Engineer: The target is a cytochrome c oxidase subunit from Amniota: MQSVSAAILDTKKRKVPFTAPFDPRFPFTNQTRNCYQNYIDYYRCLKIMKTKGKDMQKCEWYHKVFKSLCPSSWVNQWDEQRKLGTFPGKI

The starting antibody Fv, numbered sequentially along its heavy (H:) and light (L:) chains, is: VH: QVQLVQSGAEVKKPGASVKVSCKAFGYTFTRSFIHWVRQAPGQGLEWVGWIRPKKGKTNYAQKFQGRVTMTRDTSISTAYMELSRLRSDDTAVYYCARDSEVDFGFDIWGQGTMVTVSS VL: DIQMTQSPSSVSASVGDRVTIACRASESIWEFLNWYQQRPGKAPQLLIYAADKLEMGVPSRFSGSGSGTDFTLTINSLQPEDFATYYCQQNLNTAWTFGGGTKLEIK

Predicted complex (target, then binder):
Amino acid sequence: MQSVSAAILDTKKRKVPFTAPFDPRFPFTNQTRNCYQNYIDYYRCLKIMKTKGKDMQKCEWYHKVFKSLCPSSWVNQWDEQRKLGTFPGKI
Amino acid sequence: QVQLVQSGAEVKKPGASVKVSCKAFGYTFTRSFIHWVRQAPGQGLEWVGWIRPKKGKTNYAQKFQGRVTMTRDTSISTAYMELSRLRSDDTAVYYCARDSEVDFGFDIWGQGTMVTVSS
Amino acid sequence: DIQMTQSPSSVSASVGDRVTIACRASESIWEFLNWYQQRPGKAPQLLIYAADKLEMGVPSRFSGSGSGTDFTLTINSLQPEDFATYYCQQNLNTAWTFGGGTKLEIK
Repeated sequence: MQSVSAAILDTKKRKVPFTAPFDPRFPFTNQTRNCYQNYIDYYRCLKIMKTKGKDMQKCEWYHKVFKSLCPSSWVNQWDEQRKLGTFPGKI
Repeated sequence: QVQLVQSGAEVKKPGASVKVSCKAFGYTFTRSFIHWVRQAPGQGLEWVGWIRPKKGKTNYAQKFQGRVTMTRDTSISTAYMELSRLRSDDTAVYYCARDSEVDFGFDIWGQGTMVTVSS
Repeated sequence: DIQMTQSPSSVSASVGDRVTIACRASESIWEFLNWYQQRPGKAPQLLIYAADKLEMGVPSRFSGSGSGTDFTLTINSLQPEDFATYYCQQNLNTAWTFGGGTKLEIK
């Protein structure tokens, strides 16, 4: 299984569409949890980096993964919930 | 309705301090950041710093480090910006703005507070 | 700090025109680019966030594009109320840098 970092670098070098590689945190076919967890991990990472004054670019892997796995309608709904303060996930 | 309401205009002499308030309505004050942005007459927008109301953590633009203090009172959902040792080039409209999450930009702005520094 | 350069600094256009405003970052900011409209005597208002996402309530004639270092704001079919100054802003790093602004004037 190609590592997550190597998959990102290979995609950028060849200008091929990104496809999320296997994630051992989600070894089963239930990609809904994989999608949701990466969405949450992205925004947690961004908030941590912002609060510490650090480079948010370290969070890009989570962004690429959930963009690949999540239906855009779910992301749009979650984005709206975060904007309104009604998002149920802990960020 | 979500809004930020700022204190009124101030006229100050050089060397004085000014404290501008920004009261939040219609949202959970502690779940977002408050930024301060200023605009000198006829000029562009300049970031001053942010405060996170939840724990009061701040981050200031280097230009203002040592002269600006940002505070908040969560019991009345109000953020404050105090700028000390004022100079004539601090004359500007000072805005507060909400940054609700890291990726939404500044989606709600106060009406602005004109601070005039003149001898 | 990441510097943000807007061009042009001003533009004159007629109602109904298509207007494009450019913003360039001194280093890659991915999609961490916002656009604001400021009408005379008013606070700025958010138009576009995350490079290409339209803020709620903003007319669909506004659109954003770009990633990395080169970004554009496009206004299709310019309306009289679009007379304003437009600012880009990066929100990737801790400087929260604004562009210098583009003043849109009606011919």

Analyst: All the structures and binding outcomes here are computed predictions, not measurements.

Engineer: How does L:Phe32 to Leu alter the interaction?

Analyst: It greatly enhances predicted binding. In CDR-L1, Phe rests against target Leu46 and Met56, while Leu only grazes those and Tyr42. Elsewhere, H:Lys57 and H:Val102 gain hydrogen bonds to target Lys52 and Arg82, respectively, and H:Phe104 leaves target Arg82 and Lys83. The smaller side chain may let the whole interface settle differently. This becomes the parent sequence.

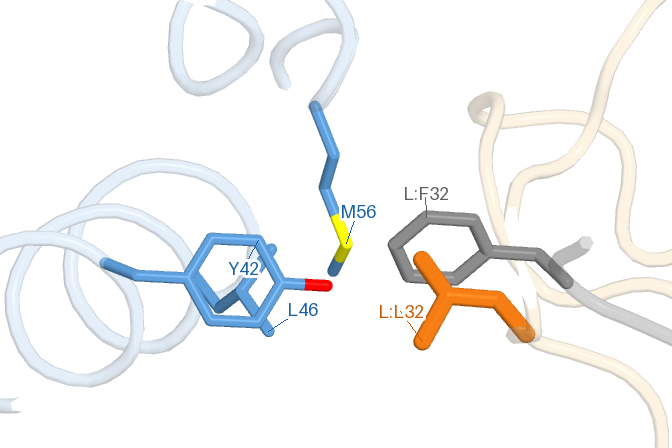
L:Phe32 to Leu, with the old side chain gray, the new one orange, and target Tyr42, Leu46 and Met56 blue. Here and below, any dashes link polar atoms that lie close in one sampled model; the text counts only contacts that most of the models share.

Engineer: Is binding impaired by L:Trp30 to Phe?

Analyst: Yes, it's predicted to be. This CDR-L1 Trp spreads across target Tyr42, Met56, Gln57, Glu60 and His63, whereas Phe reaches only Gln57 and Glu60. The smaller ring probably can't cover so broad a patch. Trp stays.

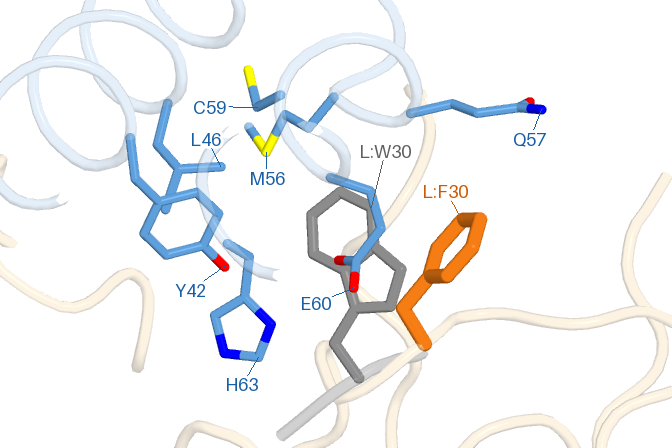
L:Trp30 to Phe, with target residues including Tyr42, Met56, Gln57, Glu60 and His63.

Engineer: Would I regret ordering L:Trp30 to Arg with L:Glu31 to Asp?

Analyst: Probably; predicted binding gets far worse. The parent sequence has Trp's broad packing and a hydrogen bond from L:Glu31 to target His63. This variant can't be placed reliably on the target, so its contacts are unknown. Losing the ring is a plausible cause, but the mutations' effects can't be separated. Neither is kept.

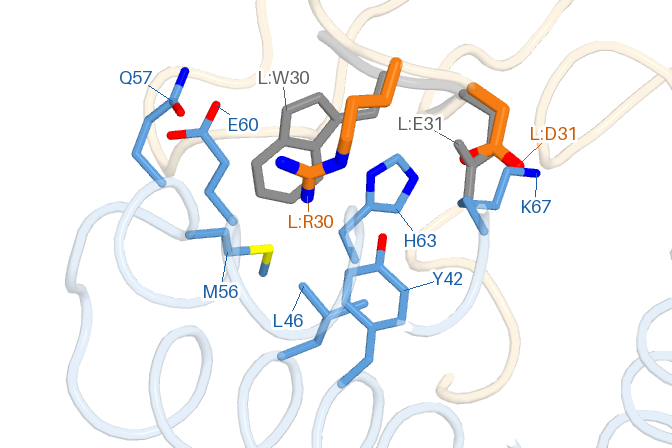
L:Trp30 to Arg and L:Glu31 to Asp, overlaid on the parent structure near target Tyr42, Glu60 and His63.

Engineer: Relative to the parent sequence, would L:Glu55 to Gln raise or lower binding?

Analyst: Neither; it's expected to stay about the same. The salt bridge from this CDR-L2 residue to target Lys83 becomes a hydrogen bond, which suggests a neutral polar partner is enough here. The parent sequence keeps Glu.

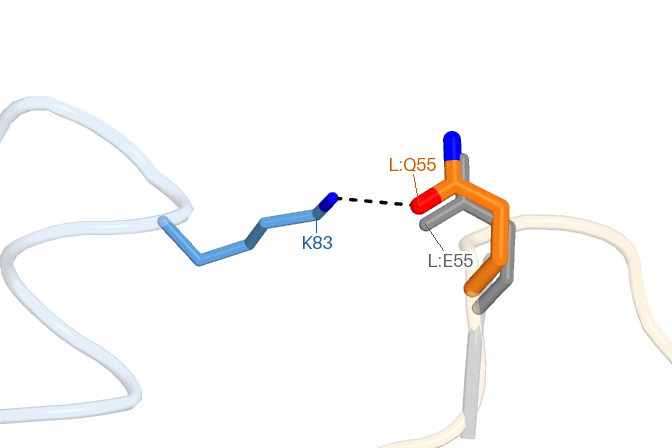
L:Glu55 to Gln beside target Lys83.

Engineer: Is H:Asp99 to Lys an upgrade?

Analyst: No, a large predicted downgrade. This CDR-H3 Asp forms a salt bridge with target Lys50, and the variant has no dependable bound arrangement. Reversing the charge probably turns attraction into repulsion, so Asp stays.

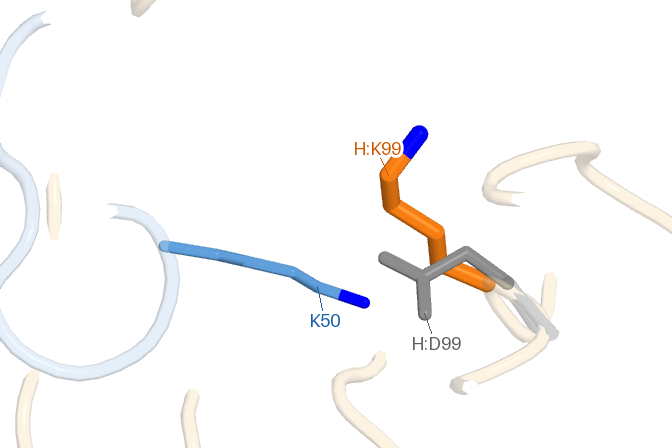
H:Asp99 to Lys, overlaid on the parent structure beside target Lys50.

Engineer: What do H:Lys57 to Asp and L:Leu92 to Tyr together do to the interaction?

Analyst: They diminish it in the predictions. In CDR-H2, Lys lies against target Lys52 and hydrogen-bonds to its backbone, while the shorter Asp makes no lasting contact. In CDR-L3, Tyr retains Leu's contact with target Gln57 but loses the packing and backbone hydrogen bond with Met56. Either mutation could be responsible, and both are dropped.

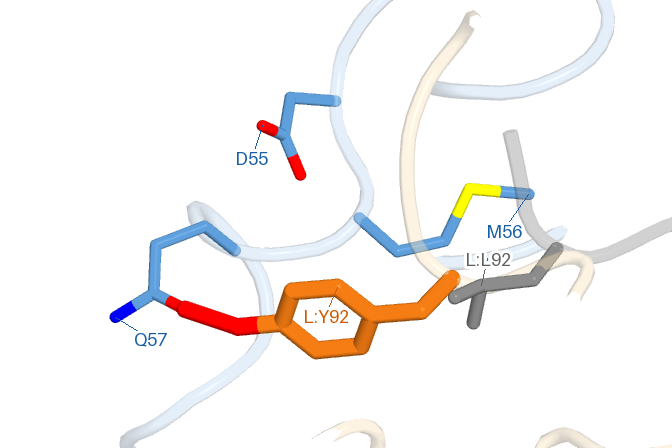
L:Leu92 to Tyr with target Asp55, Met56 and Gln57.

Engineer: Does pairing L:Glu27 to Asp with L:Asn91 to Leu impair binding?

Analyst: Not at all; predicted binding is enhanced. Their own contacts explain little: Asp in CDR-L1 loses Glu's faint touch on target Gln57, and Leu in CDR-L3 skims target Met56 just as Asn does. However, L:Leu32 now nestles against target Leu46 and Met56, so the benefit may be indirect. Neither mutation can take the credit alone, and both enter the parent sequence.

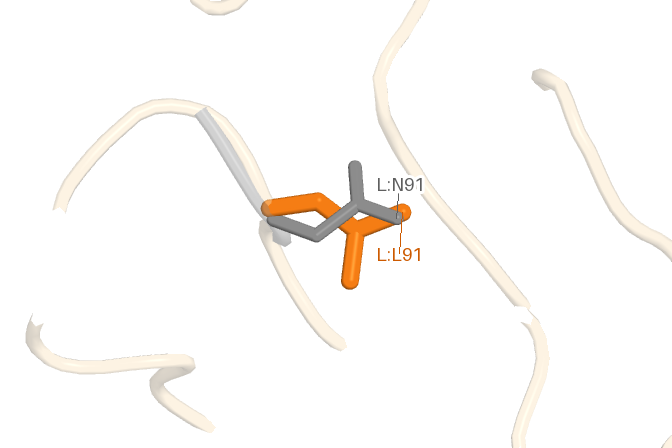
L:Asn91 to Leu, with no target residue near enough to draw.

Engineer: Is H:Asp103 to Arg something I'd regret ordering?

Analyst: Probably; modelled binding gets worse. This CDR-H3 Asp has a salt bridge to target Lys83, which Arg hardly reaches. The backbone of L:Leu54 picks up a hydrogen bond to that lysine, but apparently that doesn't make up for the lost charge pair. Asp stays.

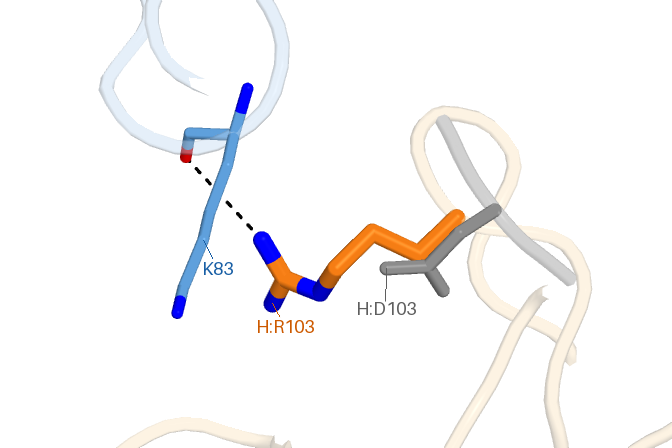
H:Asp103 to Arg beside target Lys83.

Engineer: Would you expect L:Asn93 to Gly to raise or lower binding?

Analyst: I'd expect it to raise it. This CDR-L3 Asn leans on target Asp55, while Gly only brushes it, and L:Trp30 extends its contact to target Cys59. Removing the side chain may relieve crowding or free the loop to adjust. Gly joins the parent sequence.

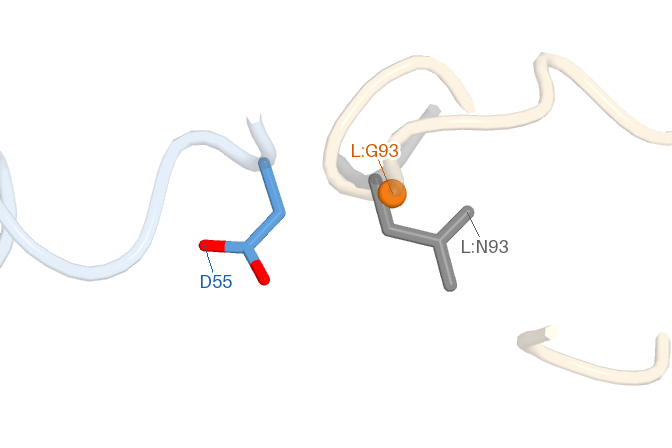
L:Asn93 to Gly beside target Asp55.

Engineer: Does H:Asn59 to Asp count as an upgrade?

Analyst: No, it's a predicted downgrade. Either residue at this CDR-H2 position makes only glancing contact with target Gly53. L:Leu32 loses its packing against target Met56, but the local contacts don't explain the result. Asn stays.

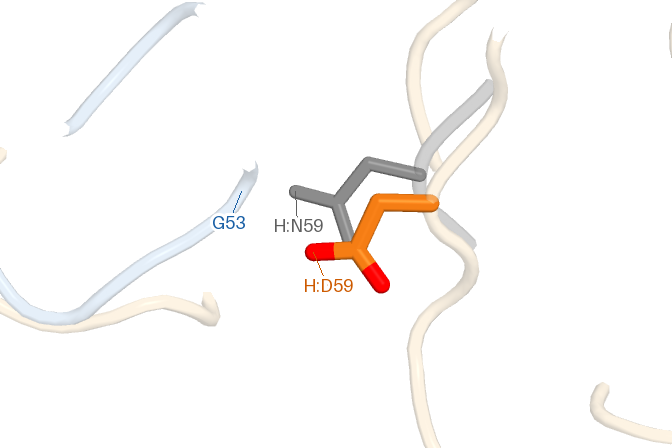
H:Asn59 to Asp beside target Gly53.

Engineer: How does L:Leu91 to Met change the interaction?

Analyst: The computed interaction is diminished. Both side chains scarcely meet target Met56, but the variant loses the salt bridge between H:Asp103 and target Lys83. Branched Leu may support the neighbouring loops better than flexible Met does. The parent sequence keeps Leu.

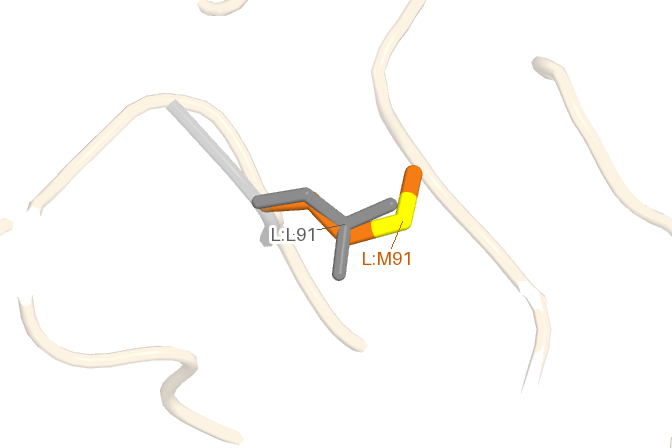
L:Leu91 to Met, with no target residue close enough to show.

Engineer: Is binding impaired by L:Leu32 to Val?

Analyst: Yes, according to the predictions. Val gives up Leu's packing against target Leu46 and Met56 and merely grazes Tyr42, while L:Trp30 also comes off target Met56. Taken with the Phe comparison, that suggests a narrow size preference, with Val too short and Phe too bulky. Leu stays.

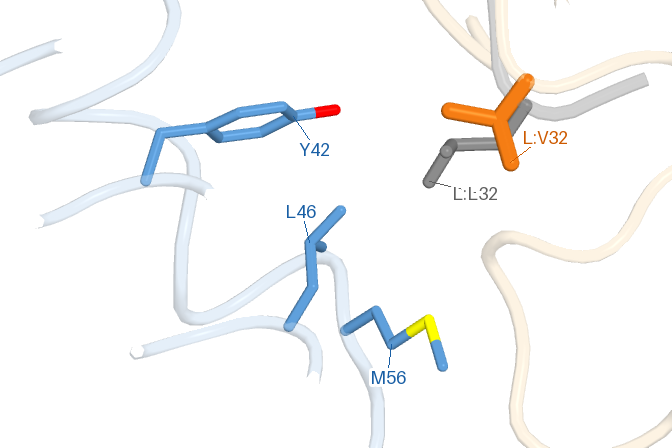
L:Leu32 to Val with target Tyr42, Leu46 and Met56.

Engineer: Binding-wise, would I regret L:Leu92 to Trp?

Analyst: Not really; predicted binding is about unchanged. Trp preserves the backbone hydrogen bond to target Met56 and the packing against Met56 and Gln57. It adds contact with target Asp55, while L:Trp30 loses contact with target Gln57. A large ring seems tolerable here, so bulk alone is unlikely to explain the earlier variant containing Tyr. Leu is retained.

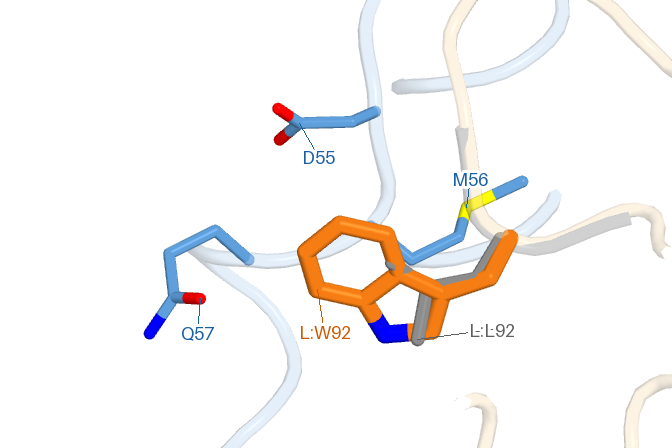
L:Leu92 to Trp with target Asp55, Met56 and Gln57.

Engineer: Is L:Glu31 to His plus L:Trp96 to Val an upgrade?

Analyst: No, a large downgrade in modelled binding. His keeps a hydrogen bond to target His63 and adds one to Tyr42, but L:Trp30 loses its packing against both. In CDR-L3, Val lacks Trp's steady contact with target Lys50, although H:His35 gains a hydrogen bond to that lysine. Lost aromatic packing may outweigh the new hydrogen bonds, but neither mutation can be singled out. Both are dropped.

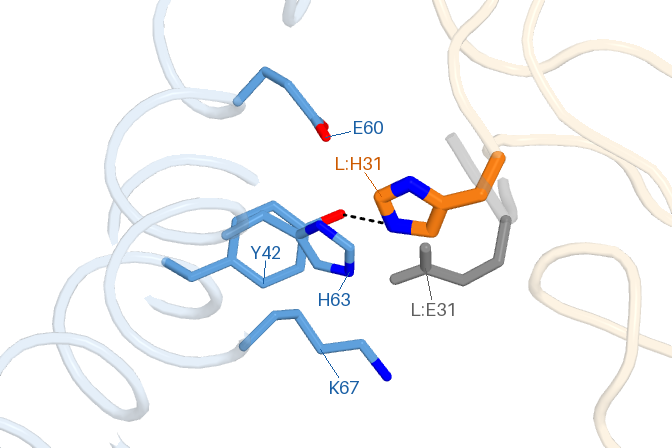
L:Glu31 to His with target Tyr42, Glu60, His63 and Lys67.

Engineer: Would L:Trp30 to Arg with L:Gly93 to Arg raise or lower binding?

Analyst: Lower it sharply, the predictions say. In the parent sequence, Trp covers the target patch around Met56 and Glu60, and Gly sits lightly by target Asp55. No trustworthy complex emerges for the variant. Both variants with Arg at L:30 fare badly, which fits a need for Trp, though neither isolates that mutation. The parent sequence stands.

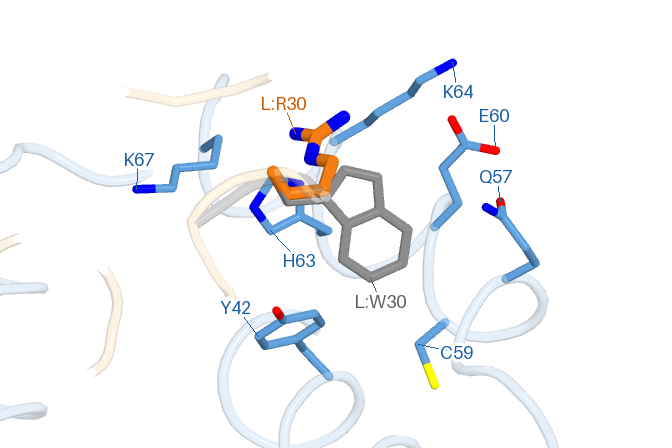
L:Trp30 to Arg, overlaid on the parent structure near target Tyr42, Gln57, Cys59, Glu60 and His63.

Engineer: How does L:Lys53 to His alter the interaction?

Analyst: It leaves predicted binding essentially unaltered. Both residues at this CDR-L2 position lie against target Asp79, and His replaces the salt bridge with a hydrogen bond. A polar contact appears sufficient. Lys is retained.

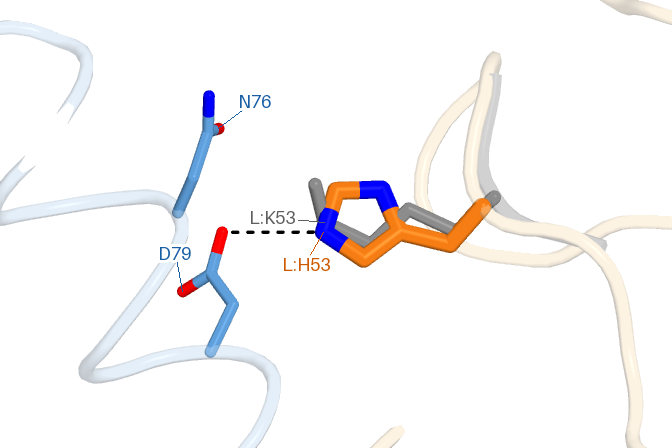
L:Lys53 to His with target Asn76 and Asp79.

Engineer: Which design comes out best overall?

Analyst: The one carrying L:Glu27 to Asp, L:Phe32 to Leu, L:Asn91 to Leu and L:Asn93 to Gly. It is predicted to bind far better than the start, with a confidently modelled interface. Its sequence is: VH: QVQLVQSGAEVKKPGASVKVSCKAFGYTFTRSFIHWVRQAPGQGLEWVGWIRPKKGKTNYAQKFQGRVTMTRDTSISTAYMELSRLRSDDTAVYYCARDSEVDFGFDIWGQGTMVTVSS VL: DIQMTQSPSSVSASVGDRVTIACRASDSIWELLNWYQQRPGKAPQLLIYAADKLEMGVPSRFSGSGSGTDFTLTINSLQPEDFATYYCQQLLGTAWTFGGGTKLEIK

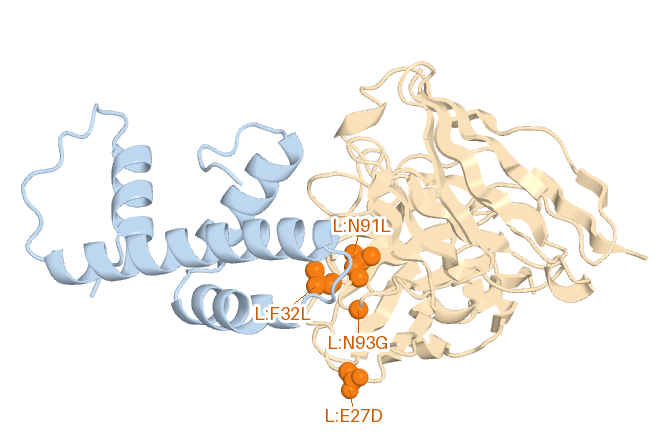
The final complex, with the target pale blue, the binder pale orange, and side chains that differ from the start as orange spheres.

Engineer: So what does this target want from a binder?

Analyst: The predictions favor well-fitted hydrophobic side chains around target Met56: Trp at L:30, reaching from target Tyr42 to Glu60 and His63, and Leu at L:32, against target Leu46. They also favor Gly over Asn at L:93 and Leu over Met at L:91. At L:92, either Leu or Trp keeps the backbone hydrogen bond to target Met56.

For the target's lysines, they favor acidic partners in CDR-H3. H:Asp99 pairs with target Lys50, which is flanked by the rings of H:Phe33, H:Phe104 and L:Trp96, and H:Asp103 pairs with target Lys83. CDR-L2 is more forgiving, as a hydrogen bond serves about as well as a salt bridge at L:53 or L:55.

The predictions argue against positive charges at H:99 or H:103, Asp at H:59, a smaller ring at L:30, and Phe or Val at L:32. Replacing H:Lys57, L:Glu31 or L:Trp96 also looks risky, though that evidence comes only from paired mutations.